A phenylalanine on a helix offers its ring to a binder at this site on the asymmetrical bis(5'-nucleosyl)-tetraphosphatase from Cuniculiplasma. Beside it lie nonpolar strand residues and loops rich in charged side chains. The binder is a nanobody, numbered sequentially rather than by an antibody scheme. All structures here are predicted, and every verdict on binding is computed from their interfaces, not measured.

Target: MVHESSSGIVIFRRMNEIQFLFLMKKDGNLDFPKGHIEKGENKTDAALRETLEETGIECKIIPGFEEKTDYYFYYDKNNIHKDLTLFLGEVEKNVKVKTSDEHEAYVWLNYDESLKFLKFDNQKNIITKAYNFIKEKLYVENN

Starting nanobody: DVQLVESGGGLVQPGGSLRLSCAASESILSLYNMAWYRQGPGEQRELVAVIYTDGSALYADSVKGRFTISRDNAKNMVYLLMSNLRPEDTAVYYCNRNKDSPWGQGTQVTVSS

Predicted complex (target, then binder):
């Protein structure tokens, strides 16, 4: 069993509605900005580093949101257990996104679009939790 | 070896419309998503729209409500209808499969008063 740990940030902005940032892979699948946690690195530092590397965004992690998911897959004759921890970050409406060479593109999606175009249930669950957190904990600030 | 040829670009005033075309040299059979990208002066190439094999379409936020991607599989064509054009839409526009494919020459769209 090979174990891999990753972290990232669910990035959102407030337009007429809440919008989430996704990165598009070459196969058209959407994903969060995320990457492997390096030796000696904690989860929040890895999430900030990977977000900057993949999107060019410097943002602050909002306290109180930390969502974990894990899954198993088979690759190169190994069973791999991968865990992912996602934090939450808010950015300004006019933030500039600059994708790395590893991603074809980025998109901003509202909640309903996120559920429609994300393929995997664990991604949809994370977005639902992030959306509810924003509405319940942060909505009053942006009245 | 599938070749994609973009056409339909040009000079247009703000508020105008253009229809871009993407012709495939071979049948682009149902297994590929198709996309339009653009690259403005000094900018990274960015996604404009994707049309998925199931017919659903995804748009960059900057073009939602103004652009429409469509395809005609019988003619091996993908289209981008652009309406209410703005100066910031000025770019070279590229058609590509949503998989590892070479980039074409693109078609220049210039929005200027």
């Amino acid at each position: 069993m090979v174990h891999e740990s990753s972290s990232g940030i669910v990035i959102f902005r407030r337009m007429n509605e809440i919008q989430f940032l996704f990165l598009m892979k070459k196969d058209g699948n959407l994903d969060f900005p995320k990457g492997h946690i390096e030796k000696g690195e904690n989860k929040t530092d890895a999430a900030l580093r990977e977000t900057l590397e993949e999107t060019g965004i410097e943002c602050k992690i909002i306290p109180g949101f930390e969502e974990k998911t894990d899954y198993y897959f088979y690759y190169d004759k190994n069973n791999i257990h991968k865990d992912l921890t996602l934090f939450l970050g808010e950015v300004e409406k006019n933030v500039k996104v600059k994708t790395s060479d590893e991603h074809e593109a980025y998109v901003w999606l509202n909640y309903d679009e996120s559920l429609k175009f994300l393929k995997f249930d664990n991604q949809k669950n994370i977005i639902t939790k992030a959306y509810n957190f924003i509405k319940e904990k942060l909505y009053v600030e942006n009245n | 070896d599938v070749q994609l040829v973009e056409s339909g670009g040009g000079l247009v005033q703000p508020g105008g419309s253009l229809r871009l075309s993407c012709a495939a040299s071979e049948s682009i059979l149902s297994l590929y998503n198709m996309a339009w990208y653009r690259q403005g002066p000094g900018e990274q190439r960015e996604l404009v729209a994707v049309i998925y094999t199931d017919g659903s379409a995804l748009y960059a936020d900057s073009v939602k409500g103004r652009f429409t991607i469509s395809r005609d599989n019988a003619k091996n064509m993908v289209y981008l209808l652009m309406s209410n054009l703005r100066p910031e839409d000025t770019a070279v526009y590229y058609c590509n499969r949503n998989k590892d494919s070479p980039w074409g020459q693109g078609t220049q769209v210039t929005v200027s008063s």

At the outset, the binder's Leu47, Val50, Tyr52 and Leu58 cover a patch formed by the target's Met24, Ala105, Val107 and Phe117. Framework residues Asp61 and Lys64 make salt bridges to the target's Arg13 and Glu113. Each mutation below is in the binder, the partners it touches are in the target, and each mutant is compared with the parent, the best design so far.

The first mutant changes CDR3 with Asn98 to Glu and Asp100 to Tyr. Asn98 grazes the target from Met24 to Gly28, while Asp100 forms a salt bridge with Lys26 and sits near the like-charged Glu104. The predicted effect is strongly negative, and no reliable complex emerges. Tyrosine cannot keep the salt bridge, and glutamate may bring unwelcome charge toward the acidic loops.

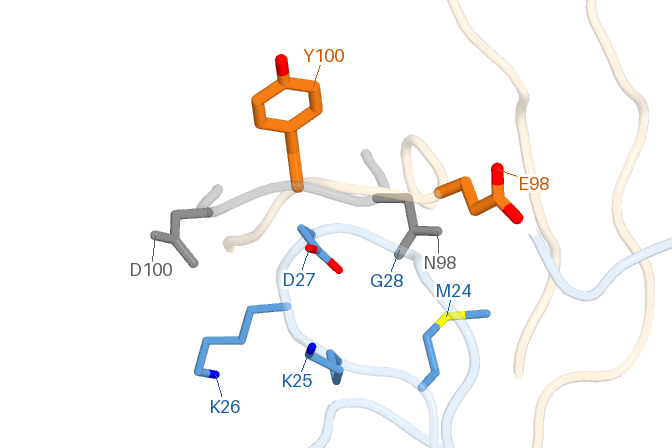
Asn98 to Glu and Asp100 to Tyr beside target residues Met24 to Gly28, with old side chains in gray, new ones in orange and the target's residues in blue. The close-ups each come from a single predicted structure, whose polar contacts are dashed; the discussion ignores those that don't recur across predictions.

In CDR2, Tyr52 to Lys is paired with Leu58 to Ile. Tyr52 hydrogen-bonds to the Gly28 backbone and rests against Phe117, and Leu58 contacts Val107 and Phe117. Computed binding goes down sharply. The placement is too uncertain to read, but a flexible, charged lysine seems a poor substitute for a ring that packs and hydrogen-bonds at once.

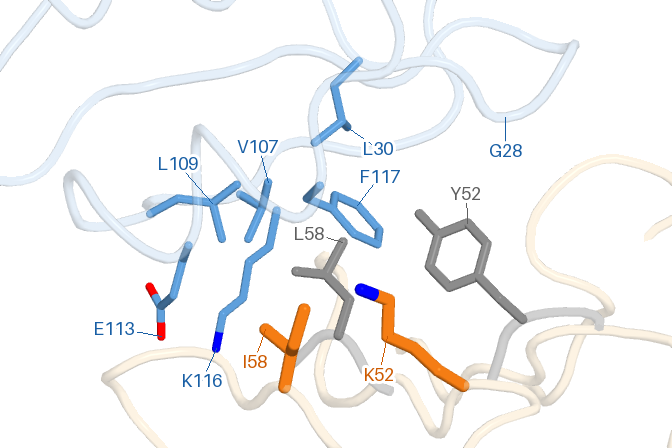
Tyr52 to Lys and Leu58 to Ile near the target's Gly28, Val107 and Phe117.

The next mutant repeats Tyr52 to Lys and Leu58 to Ile and adds Val50 to Ile, where valine lies against Met24. It comes out far behind in the prediction, again without a dependable pose. An extra carbon at position 50 does not rescue the other two mutations.

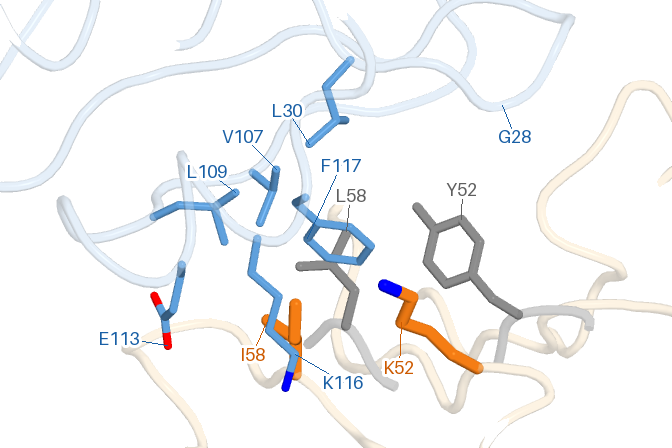
Tyr52 to Lys and Leu58 to Ile in the triple mutant, with the target's Gly28, Leu30 and Phe117.

Leu58 to Met and Asn98 to Tyr alter the contact with Val107 and Phe117 and the light touch on the stretch around Lys26. The pair is computed to be highly unfavorable. With no trustworthy complex, the cause is open: methionine may fill the patch less firmly, or tyrosine may crowd the loops.

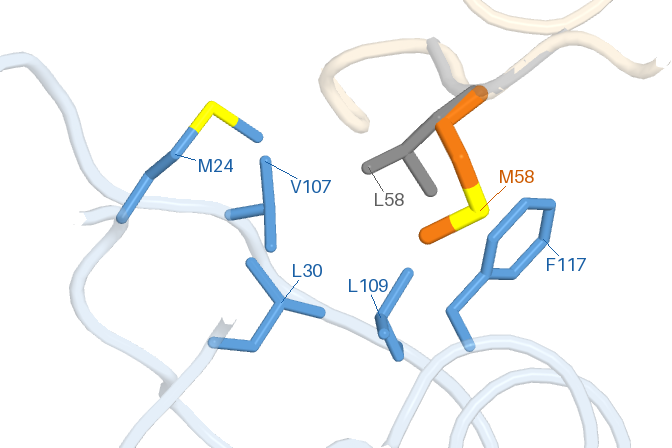
Leu58 to Met, laid onto the parent's pose, among the target's Leu30, Val107, Leu109 and Phe117.

Val50 to Ala shortens the side chain on Met24, and Ala57 to His enlarges one that only brushes Phe117. The prediction puts this mutant far behind and cannot settle its position. Either lost packing at 50 or added bulk at 57 could be responsible.

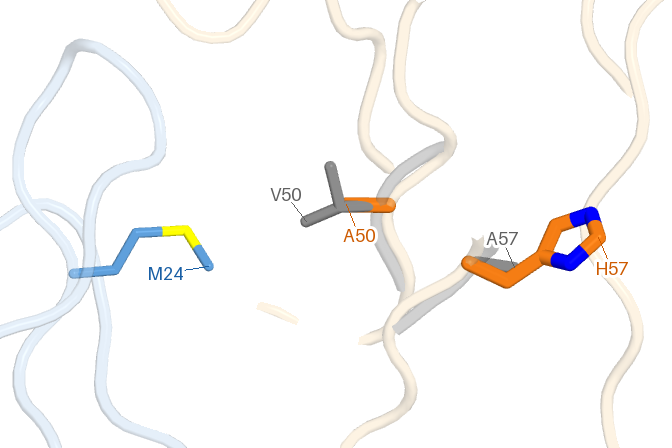
Val50 to Ala and Ala57 to His, laid onto the parent's pose, with the target's Met24.

Asn33 to Arg, in CDR1, comes with Leu58 to Ile. Asn33 makes only glancing contact with Asp27 and Gly28, and Leu58 sits on Val107 and Phe117. The predicted effect is positive, and this mutant becomes the parent. Arg33 hydrogen-bonds to the Lys26 backbone and lies against Gly28, while Ile58 keeps both of leucine's partners. The binder's Ser56 now meets Phe117 and its Lys99 engages Glu104, though Asp61 loses a hydrogen bond to Gln19. A closer hold on the loops plausibly explains the gain. Since Ile58 is tolerated here, Lys52 becomes the likelier culprit in the earlier mutants carrying both.

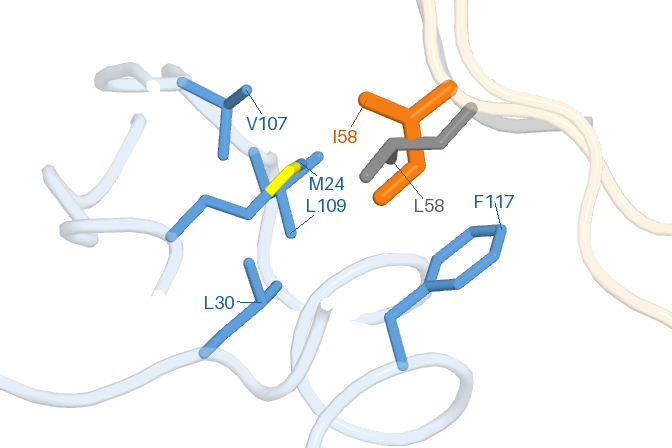
Leu58 to Ile beside the target's Met24, Val107 and Phe117.

Ile28 to Ser changes a CDR1 residue with no lasting target contact, and Asp100 to Gly removes the side chain paired with Lys26. Computed binding goes down. Neither new residue holds the target, and the binder's Leu47 slips off Met24. The missing salt bridge is the simplest explanation, although Ile28 could also support its own loop.

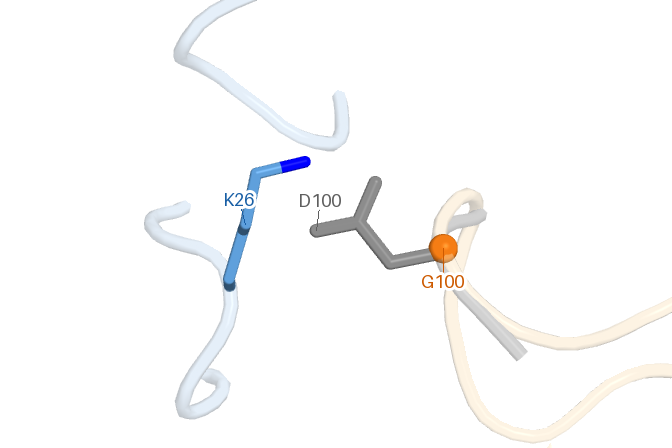
Asp100 to Gly next to the target's Lys26.

Arg33 to Asn reverts the residue on Lys26 and Gly28, while Ser56 to Ile replaces a small polar neighbor of Phe117. The combination is computed to be very unfavorable. Asn33 bonds to the Asp27 backbone and Ile56 touches Phe117, but the binder's Tyr52 loses Phe117 and its Ile58 loses Val107. The branched isoleucine may disturb the packing around it, though the reversion cannot be excluded as a cause.

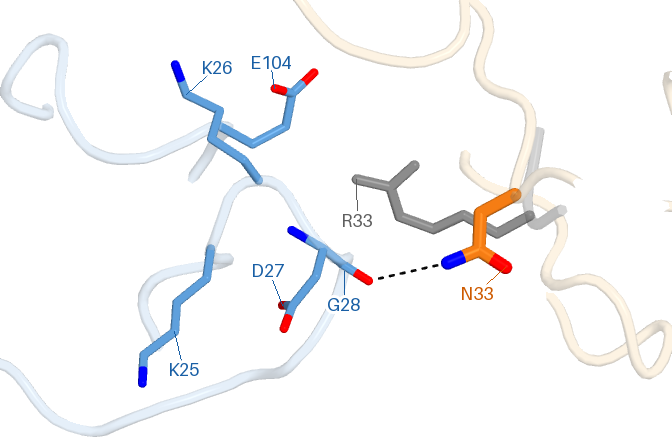
Arg33 to Asn near the target's Lys26, Asp27 and Gly28.

Ala57 to Tyr is tried with Lys99 to Met. Ala57 scarcely reaches Phe117, whereas Lys99 lies along Glu104 and hydrogen-bonds to it through its own backbone. The predicted effect is heavily negative, leaving no credible pose. Methionine gives up a positive charge beside an acidic loop, and a ring at 57 may not fit.

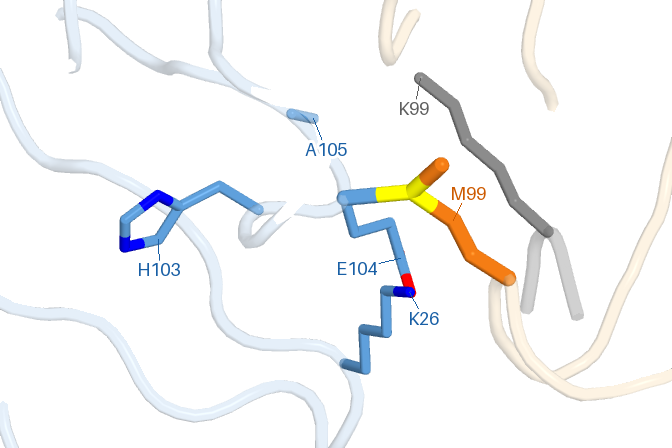
Lys99 to Met beside the target's His103, Glu104 and Ala105.

Tyr52 to Thr, Asn98 to Ser and Asp100 to Asn come together. Tyr52 holds Gly28 and Phe117, Asn98 skims Lys26 and Glu104, and Asp100 pairs with Lys26. This mutant comes out behind in the prediction. Ser98 gains a hydrogen bond to Glu104 and Asp61 regains Gln19, but Thr52 makes no stable contact, Asn100 only grazes Lys26 and Asp101, and Leu47 leaves Met24. Losing the ring and the salt bridge probably outweighs the new bonds.

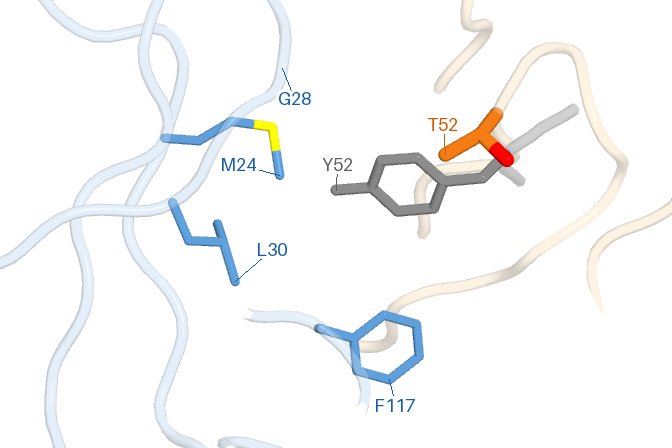
Tyr52 to Thr with the target's Gly28, Leu30 and Phe117.

Another triple combines Ser56 to Lys, Ile58 to Leu and Asn98 to Ser. In the parent, Ser56 touches Phe117, Ile58 covers Val107 and Phe117, and Asn98 lies loosely by Lys26 and Glu104. Computed binding goes up, and all three mutations are carried forward. Lys56 stays on Phe117, Leu58 extends its contacts to Leu30 and Leu109, and Ser98 bonds to Glu104. Arg33 adds a bond to the Asp27 backbone and Asp61 recovers Gln19, although Leu47 loses Met24 and Asp100 moves near Glu104. Fuller nonpolar packing and the serine's hydrogen bond may both contribute.

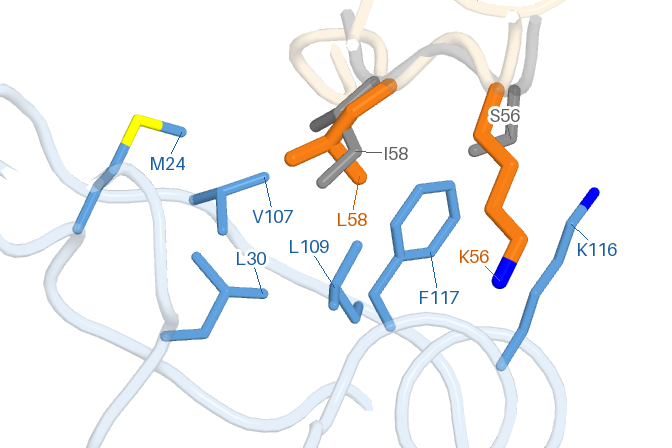
Ser56 to Lys and Ile58 to Leu against the target's Leu30, Val107, Leu109 and Phe117.

On this parent, Tyr52 to Lys and Asp100 to Thr replace the ring on Gly28 and Phe117 and the acid paired with Lys26. The mutant falls far behind in the prediction and has no well-defined binding mode. Removing both anchors likely costs too much, even if threonine eases repulsion from Glu104.

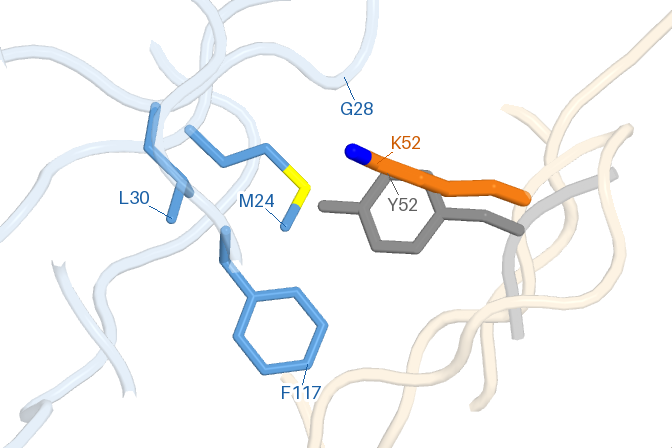
Tyr52 to Lys facing the target's Met24, Gly28 and Phe117.

Val50 to Asp and Ala57 to Tyr act on the contact with Met24 and the slight one with Phe117. Together they are computed to be strongly unfavorable. Asp50 still meets Met24 and Tyr57 hardly reaches Phe117, while Tyr52 loses Phe117 and Arg33 loses its bond to Asp27. Asp100 moves away from Glu104. Burying a charge against methionine is probably costly, and the new ring adds bulk with little contact in return.

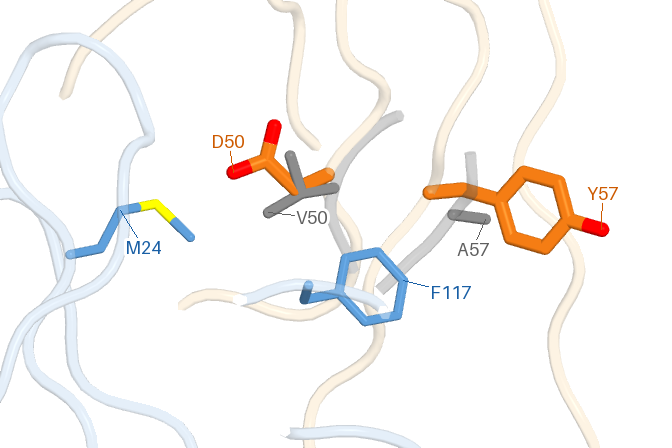
Val50 to Asp and Ala57 to Tyr with the target's Met24 and Phe117.

Tyr52 to Thr is next joined by Lys99 to Thr. Tyr52 spans Gly28 and Phe117, and in this parent Lys99 bonds to the backbone of the target's Ser100 and His103 as well as contacting Asp101 and Glu104. Computed binding drops steeply, and the complex cannot be placed with confidence. Threonine is presumably too short for either job.

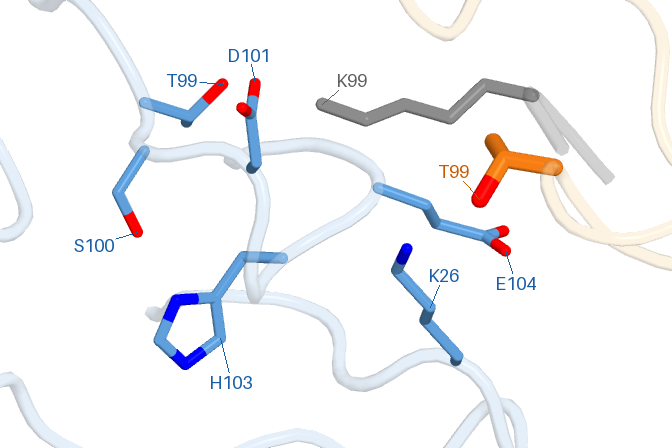
Lys99 to Thr along the target's loop from Thr99 to Glu104.

Arg33 to Asn is combined with Val50 to Asn. Arg33 bonds to the backbone of Lys26 and Asp27 and rests on Gly28, and Val50 contacts Met24. The predicted effect is positive, so both mutations are kept. Asn33 retains the Asp27 bond, and Asn50 stays against Met24. The contacts do not explain the gain. The result does show that arginine is dispensable in this setting, which casts more suspicion on Ile56 in the earlier reversion.

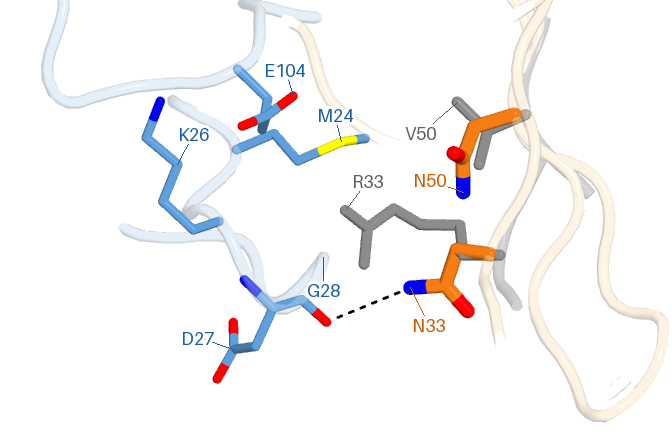
Arg33 to Asn and Val50 to Asn near the target's Met24, Lys26 and Asp27.

This mutant is the best overall, far ahead of the start in predicted binding and with a confidently modelled interface. Positions 33 and 58 are back to their original residues, leaving Val50 to Asn, Ser56 to Lys and Asn98 to Ser as the net changes.

Final nanobody: DVQLVESGGGLVQPGGSLRLSCAASESILSLYNMAWYRQGPGEQRELVANIYTDGKALYADSVKGRFTISRDNAKNMVYLLMSNLRPEDTAVYYCNRSKDSPWGQGTQVTVSS

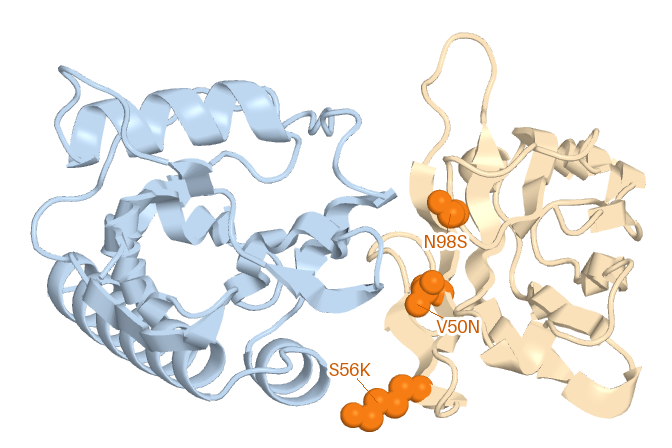
The whole final complex, with the target in pale blue, the binder in pale orange and side chains that differ from the start as orange spheres.

Because mutations always come in groups, the preferences at single positions remain inferences. The predictions favor surrounding the target's Phe117 with Tyr52, which also bonds to the Gly28 backbone, with Lys56, and with Leu58, which reaches Leu30, Val107 and Leu109. In CDR3 they favor a small hydrogen-bond donor at 98 for Glu104, a long basic side chain at 99 for the loop bearing Asp101 and Glu104, and an acid at 100 for Lys26. Position 33 accepts asparagine or arginine against the Lys26 to Gly28 loop, and position 50 accepts neutral, medium-sized valine or asparagine against Met24. The framework salt bridges from Asp61 and Lys64 persist but are untested. Every mutant that replaces Tyr52, Lys99 or Asp100 fares worse in the predictions, which also argue, more tentatively, against an acid or alanine at 50, isoleucine at 56, a ring at 57, and glutamate or tyrosine at 98.